Biochemist: Which surface of the target does this nanobody cover?

Structural biologist: The target is a NUDIX hydrolase from Actinomycetes, possibly just one domain of it. The nanobody covers the end of its C-terminal helix and the neighbouring strands and loops. All structures and binding effects here are computed, not measured, and may be mistaken.

Biochemist: The target sequence is: MAESAYPVSIKGVLIREDRVLLVHNERDEWELPGGRIEVGETPEQCVAREIAEETGLPVEVAEILDAWVYHIVVARKDVFIVTYGCTTTSTAVPVLSHEHSRVAEFAEHEIPGLRMPDGYKRSIATWFDRLRASVTAG

The starting nanobody is: EVQLLESGGGEVQPGGSLRLSCAASGFTINGIMMHWYRQAPGKQREWVSTILFPSLIGYAESVKGRFTISRDNAKNTLYLQMSSLRAEDTAVYYCARYSLVELELDVWGQGTLVTVKP

Backbone model:
């Protein structure tokens, strides 16, 4: 039985050393690493698997940040996006998968000027804000 | 086995300085939210300072401007540089690891005693 439903992608905001890790797609845009959730996965398992596949980096998945429907005008598709805050202890150089043209890390102040969907920018800001709040919680 | 071991405590005159160290083993300290706490005799343990990244550091109001938290990732060690010490700084100082996943302090050291002479 076929159902009409949005595909679901789980994305991670990975911050290390005050910089967020992003991947560059075929639409000439920066995006959060992550991808389509598979049957039998939790969202946390999905985003950890996808980030490892795309960048070679292991991550710990912390809290959910946001969820929305992303209307991809060029592809004429809608995708349900869920974002999670992520951390890593790794200092390794990210290893780009063949699925993306580039991987890079950006400082918080660089994010507003990037060609990147607003929903991802909001998730990045949210994770930075929560991390800042956490260092004053005692 | 995951462990934290504090050192560098001792006796000091008012206005003096001490540097505390917290050596971590069984995990890599880089990218981990790390804290200093202290407990004076007969009092509850109180937060002193936190570091996650070099730009994300917090201090309790009572120690701002006098204490500096830092870490050396190559030595896997957290530091607390204390200066302008006062009698009320006398306490056992603990380092602790905070898990952003479990939302709790999940590893504690055994503590190091700092005594500021009256």

Numbering runs sequentially along each chain, with no antibody scheme. Where do we begin?

Structural biologist: With the starting nanobody as the reference, meaning the best design so far. Each candidate makes a substitution in the reference and is compared with it.

Biochemist: What does aspartate in place of Gly31, in CDR1, do?

Structural biologist: It is predicted to be neutral. Glycine grazes the target's Thr88, whereas aspartate lies against target Arg16 and hydrogen-bonds to the Glu17 backbone. Binder Asn30 also gains a hydrogen bond to the backbone of target Thr89. Repulsion between the aspartate and Glu17 may cancel these gains. Gly31 stays.

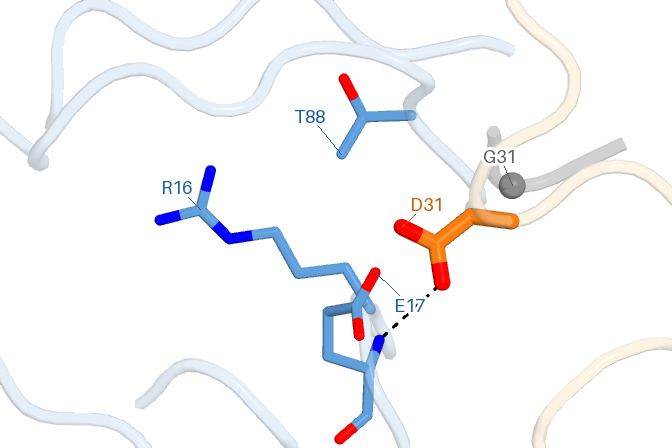
Aspartate (orange) in place of Gly31 (gray), with target Arg16, Glu17 and Thr88 in blue. In every panel, a dashed line is a polar contact in that particular model; the discussion ignores those that don't recur across predictions.

Biochemist: And lysine in place of Phe53, in CDR2?

Structural biologist: Predicted affinity decreases sharply. The phenylalanine rests on the target's Ile15, Arg16, Glu17 and Asp18, while the lysine variant cannot be placed reliably. Despite the acidic neighbours, a flexible, positive chain seems a poor replacement for a broad ring.

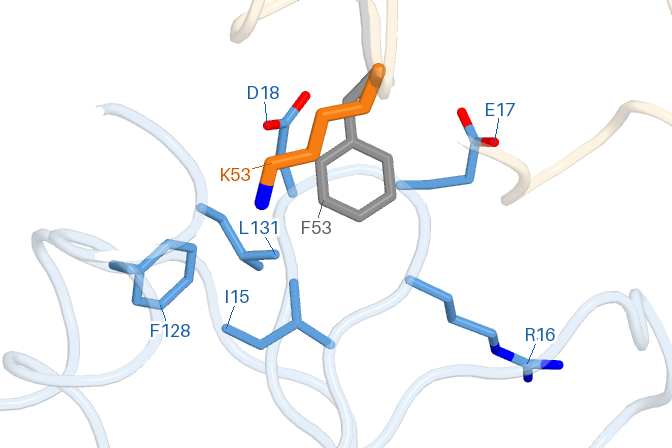
Lysine in place of Phe53, overlaid on the reference pose, with target Ile15 to Asp18, Phe128 and Leu131.

Biochemist: What about methionine in place of Thr50, also in CDR2?

Structural biologist: The modelled interface deteriorates badly. Threonine sits against Val135 on the target helix, and with methionine no convincing complex emerges. The longer side chain may not fit there.

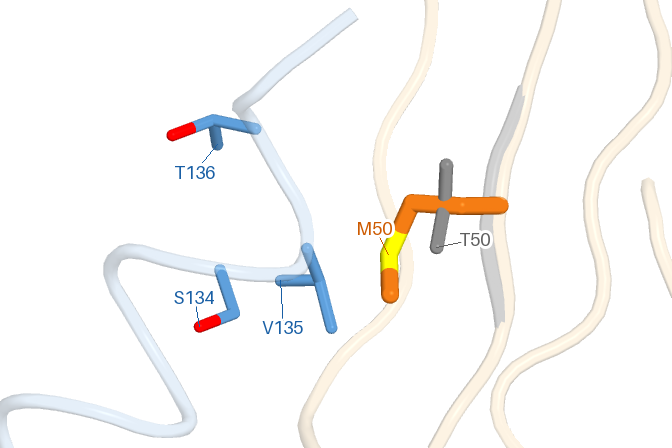
Methionine in place of Thr50, overlaid on the reference pose, with target Ser134, Val135 and Thr136.

Biochemist: How does phenylalanine in place of Leu105, in CDR3, fare?

Structural biologist: Computed binding goes up, and this candidate becomes the reference. Neither side chain makes a consistent contact with the target, so the contacts don't explain the gain. An effect on the shape of CDR3 is one possibility.

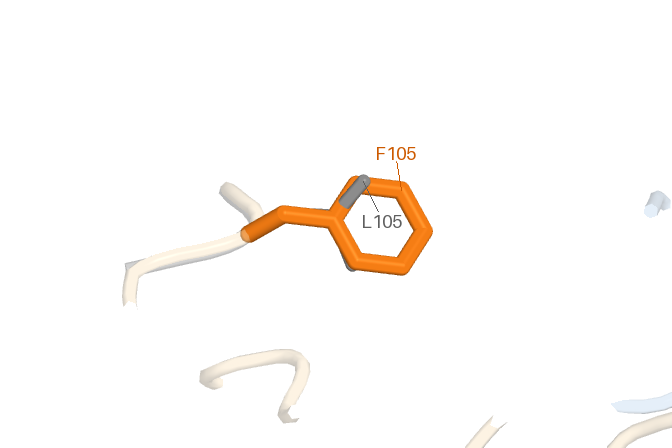
Phenylalanine in place of Leu105, with no target residue near enough to draw.

Biochemist: And leucine in place of Val101, in the same loop?

Structural biologist: The modelled interaction gets much weaker. Valine only brushes the target's Glu60 and Val61, yet the leucine variant has no dependable binding geometry. Such light contacts leave the size of the loss unexplained.

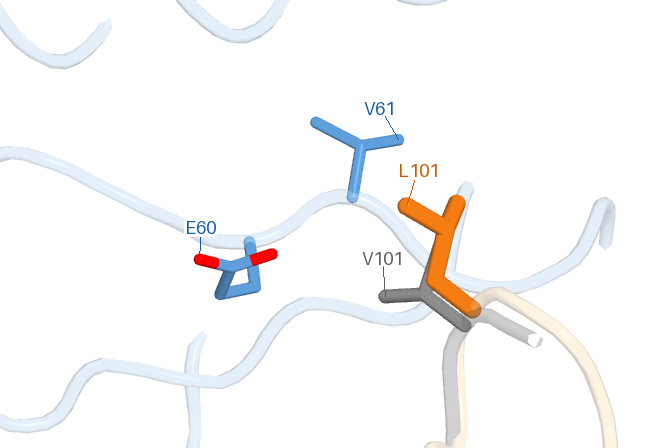
Leucine in place of Val101, with target Glu60 and Val61.

Biochemist: What happens with asparagine in place of Phe53?

Structural biologist: Computed binding goes down steeply. In this reference the ring covers target Ile15, Arg16 and Asp18, and with asparagine the nanobody's position becomes uncertain. Together with lysine, this suggests that the site needs a large nonpolar face, which neither polar side chain supplies.

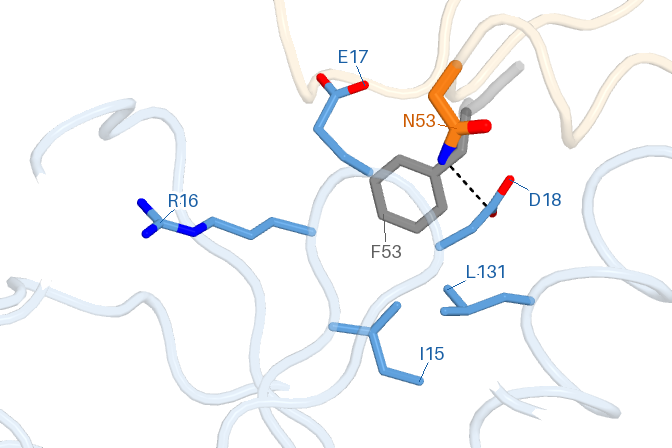
Asparagine in place of Phe53, with target Ile15 to Asp18 and Leu131.

Biochemist: What of tyrosine in place of Gly58, in CDR2?

Structural biologist: That is predicted to be strongly deleterious. Glycine just reaches the target's Val135, and the tyrosine variant yields no trustworthy arrangement. Having no side chain here may let the nanobody lie close to the helix.

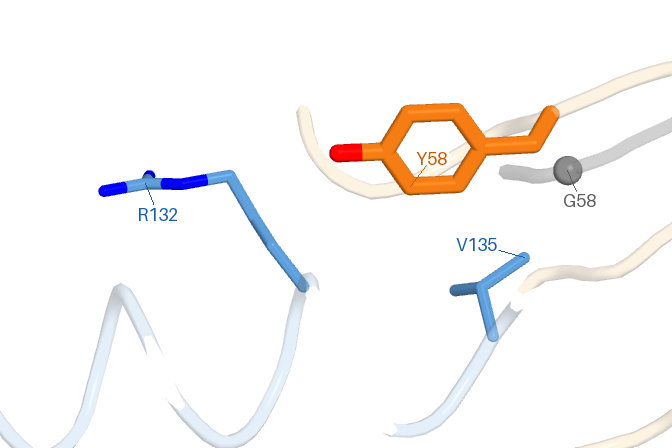
Tyrosine in place of Gly58, with target Arg132 and Val135.

Biochemist: And tyrosine in place of Thr50?

Structural biologist: Predicted affinity decreases greatly. Threonine fits against target Val135, but tyrosine, like methionine, leaves the complex poorly defined. Both results point to limited room beside the helix.

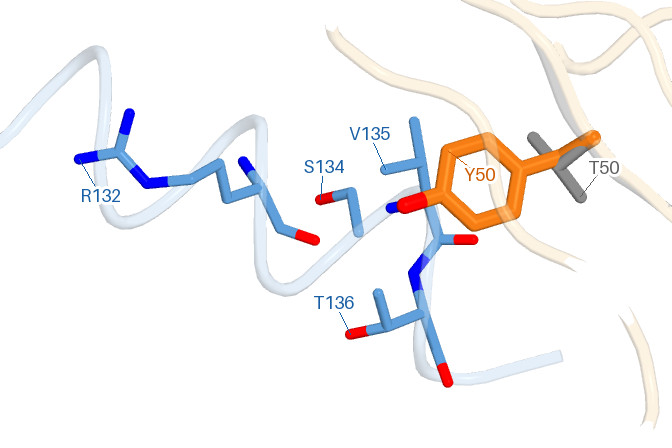
Tyrosine in place of Thr50, overlaid on the reference pose, with target Arg132, Ser134, Val135 and Thr136.

Biochemist: Back in CDR1, what does aspartate in place of Thr28 do?

Structural biologist: The modelled interaction gets weaker. Both residues merely skim the target's Thr89, so the contacts offer no clear cause. Extra negative charge might be unwelcome near a surface bearing acidic residues.

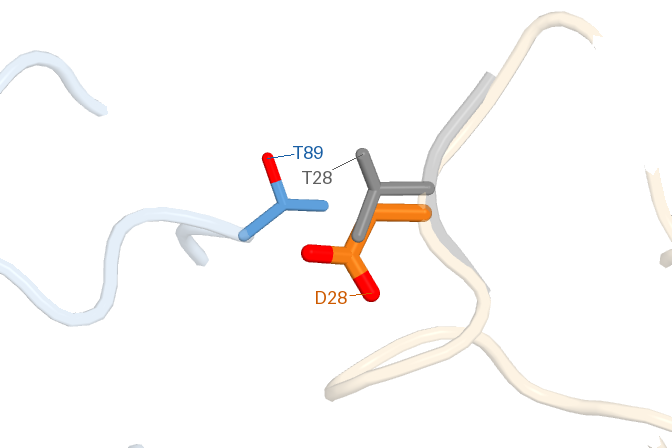
Aspartate in place of Thr28, with target Thr89.

Biochemist: How about leucine in place of Ile57, in CDR2?

Structural biologist: Computed binding is essentially unchanged, and Ile57 stays. Either isomer makes only glancing contact with target Val135, so moving the branch probably alters little that the target meets.

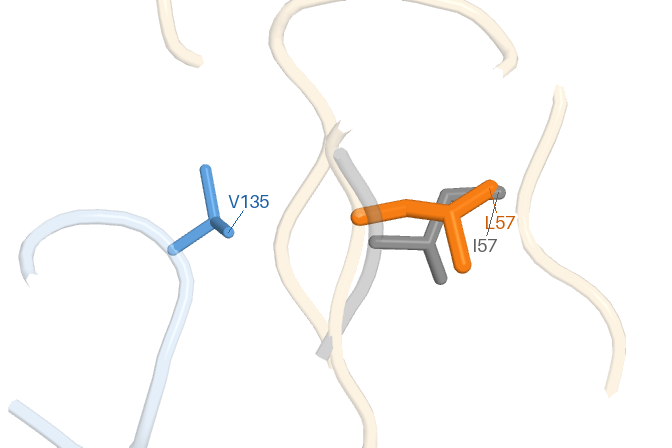
Leucine in place of Ile57, with target Val135.

Biochemist: And asparagine in place of Leu100, in CDR3?

Structural biologist: The modelled interface deteriorates severely. In this reference, leucine lightly touches the target's Ala62, Thr87, Leu131 and Ser134, while the asparagine variant has no reliable placement. Leucine may shelter a partly nonpolar patch, where an amide would shed water without finding good hydrogen-bond partners.

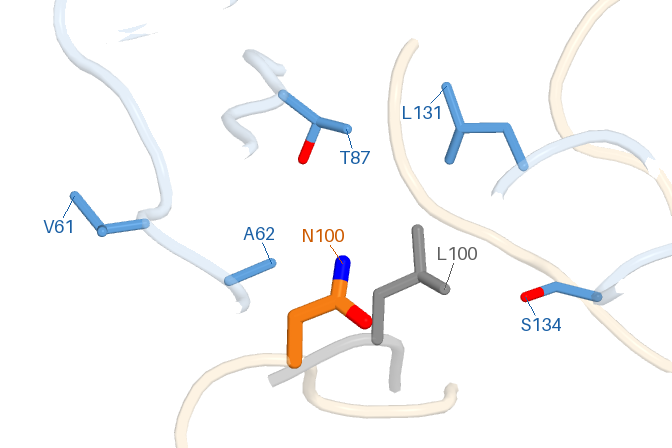
Asparagine in place of Leu100, with target Val61, Ala62, Thr87, Leu131 and Ser134.

Biochemist: What comes of tyrosine in place of Asn30, in CDR1?

Structural biologist: Predicted affinity increases. Asparagine only grazes target Glu17, Thr88, Thr89 and Thr91, whereas tyrosine settles against Glu17, Thr89, Ser90 and Thr91. The binder's Pro54 now rests on Glu17 too. The ring appears large enough to span both target loops, and even polar residues offer it carbon surfaces to lie on. Tyr30 joins Phe105 in the new reference.

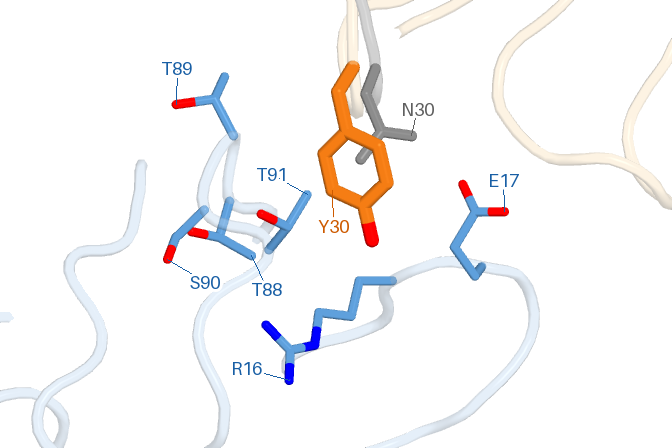
Tyrosine in place of Asn30, with target Arg16, Glu17 and Thr88 to Thr91.

Biochemist: And histidine in place of Pro54, in CDR2?

Structural biologist: It is predicted to be deleterious. Proline leans on target Glu17, while histidine hydrogen-bonds to it, as binder Tyr30 now does. However, the binder loses the hydrogen bond from its Ser55 backbone to target Asp18, and the packing of its Leu100 against target Leu131. Proline's rigidity may hold a loop shape worth more than the new bonds.

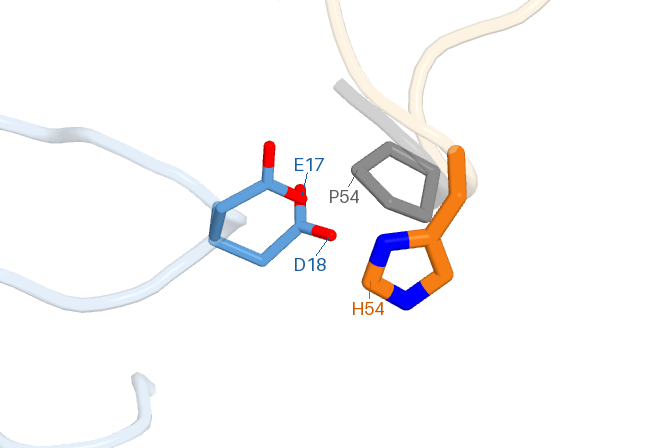
Histidine in place of Pro54, with target Glu17 and Asp18.

Biochemist: What does valine in place of Thr50 give?

Structural biologist: Computed binding goes down. Valine keeps threonine's contact with target Val135, and binder Tyr30 gains a hydrogen bond to target Glu17. But the binder's Trp47 and Pro54 lose their packing against target Thr136 and Glu17, respectively. Valine is about threonine's size and costs less than methionine or tyrosine, suggesting that both compactness and the hydroxyl matter.

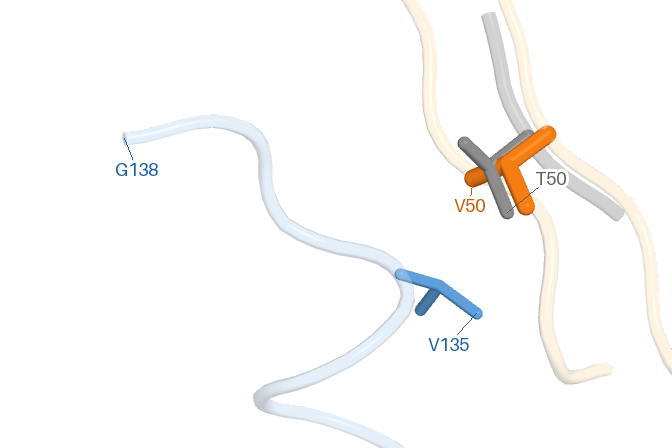
Valine in place of Thr50, with target Val135 and Gly138.

Biochemist: How about glycine in place of Leu52, in CDR2?

Structural biologist: The modelled interaction gets far weaker. Leucine meets Leu131 on the target helix, and without it no credible complex is predicted. Glycine removes that hydrophobic contact and may also loosen the loop carrying binder Phe53.

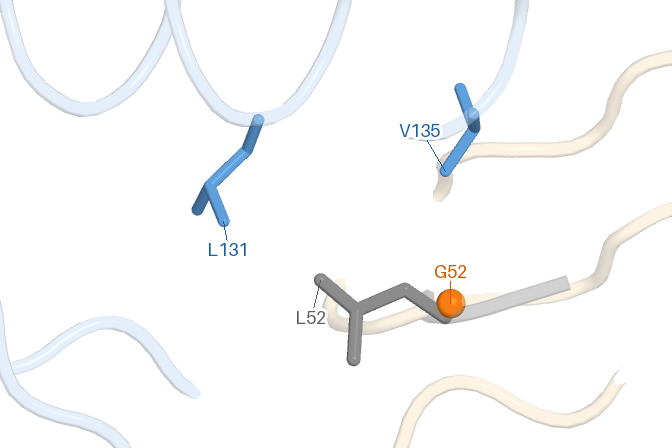
Glycine in place of Leu52, overlaid on the reference pose, with target Leu131 and Val135.

Biochemist: And isoleucine in place of Gly58?

Structural biologist: There is a large decrease in predicted affinity. Where glycine hardly meets target Val135, isoleucine presses on Val135 and Thr136. The binder's Met33 and Phe53 gain contacts with target Val135 and Leu131, respectively, but its Trp47 loses Thr136. As with tyrosine, bulk here may disturb how the helix sits, so added contacts need not mean a better fit.

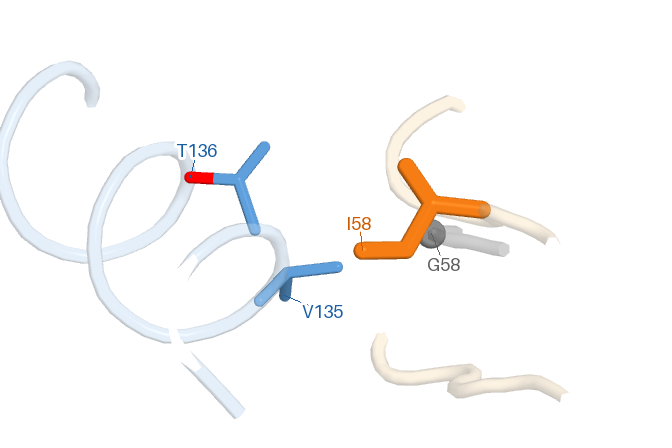
Isoleucine in place of Gly58, with target Val135 and Thr136.

Biochemist: What happens with arginine in place of Tyr30?

Structural biologist: The modelled interface deteriorates. Arginine forms a salt bridge with target Glu17 and still lies against Glu17 and Thr91, but gives up tyrosine's packing with Thr89 and Ser90. Binder Pro54 also loses its hold on Glu17. The charge pair apparently cannot repay the ring's wider coverage.

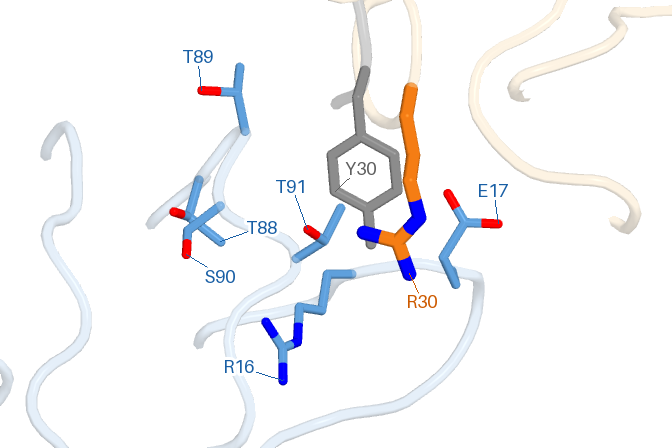
Arginine in place of Tyr30, with target Arg16, Glu17 and Thr88 to Thr91.

Biochemist: Which design is best overall?

Structural biologist: The one with phenylalanine in place of Leu105 and tyrosine in place of Asn30. Its computed binding is far better than the starting nanobody's, and its interface is predicted with confidence. Its sequence is: EVQLLESGGGEVQPGGSLRLSCAASGFTIYGIMMHWYRQAPGKQREWVSTILFPSLIGYAESVKGRFTISRDNAKNTLYLQMSSLRAEDTAVYYCARYSLVELEFDVWGQGTLVTVKP

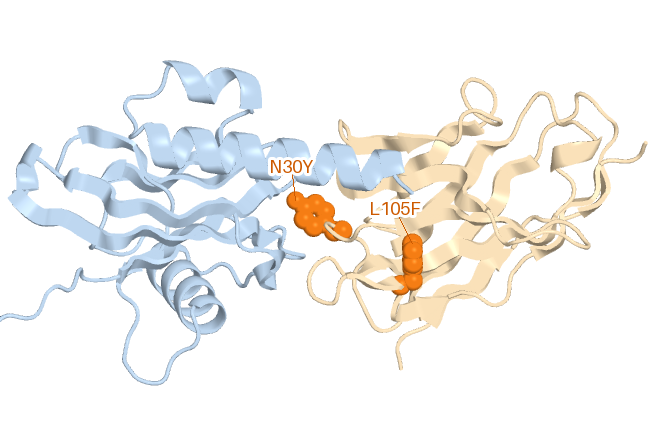
The whole final complex, with the target pale blue, the binder pale orange, and binder Tyr30 and Phe105 as orange spheres.

Biochemist: So what does this target want from a binder?

Structural biologist: Along the target helix, the predictions favor a close, mostly hydrophobic fit. The binder's Leu52, Leu56 and Leu100 gather around target Leu131, its Met33 meets Ser134, and its framework Trp47 covers Thr136 and Gly138. Beside target Val135, they favor a compact threonine at binder position 50 and glycine at 58.

On the target's loops, they favor aromatic rings: binder Phe53 over Ile15 to Glu17, and binder Tyr30 between Glu17 and the stretch from Thr89 to Thr91. The binder's Pro54 adds packing against Glu17, and its Ser55 hydrogen-bonds to Asp18. In CDR3, phenylalanine at 105 and valine at 101 are each preferred to leucine, for reasons the contacts don't reveal.

The predictions argue against bulk at binder positions 50 and 58, polar replacements at 53 and 100, removing the side chain at 52, and aspartate at 28. They also disfavor trading established packing for a hydrogen bond or salt bridge to the target's Glu17.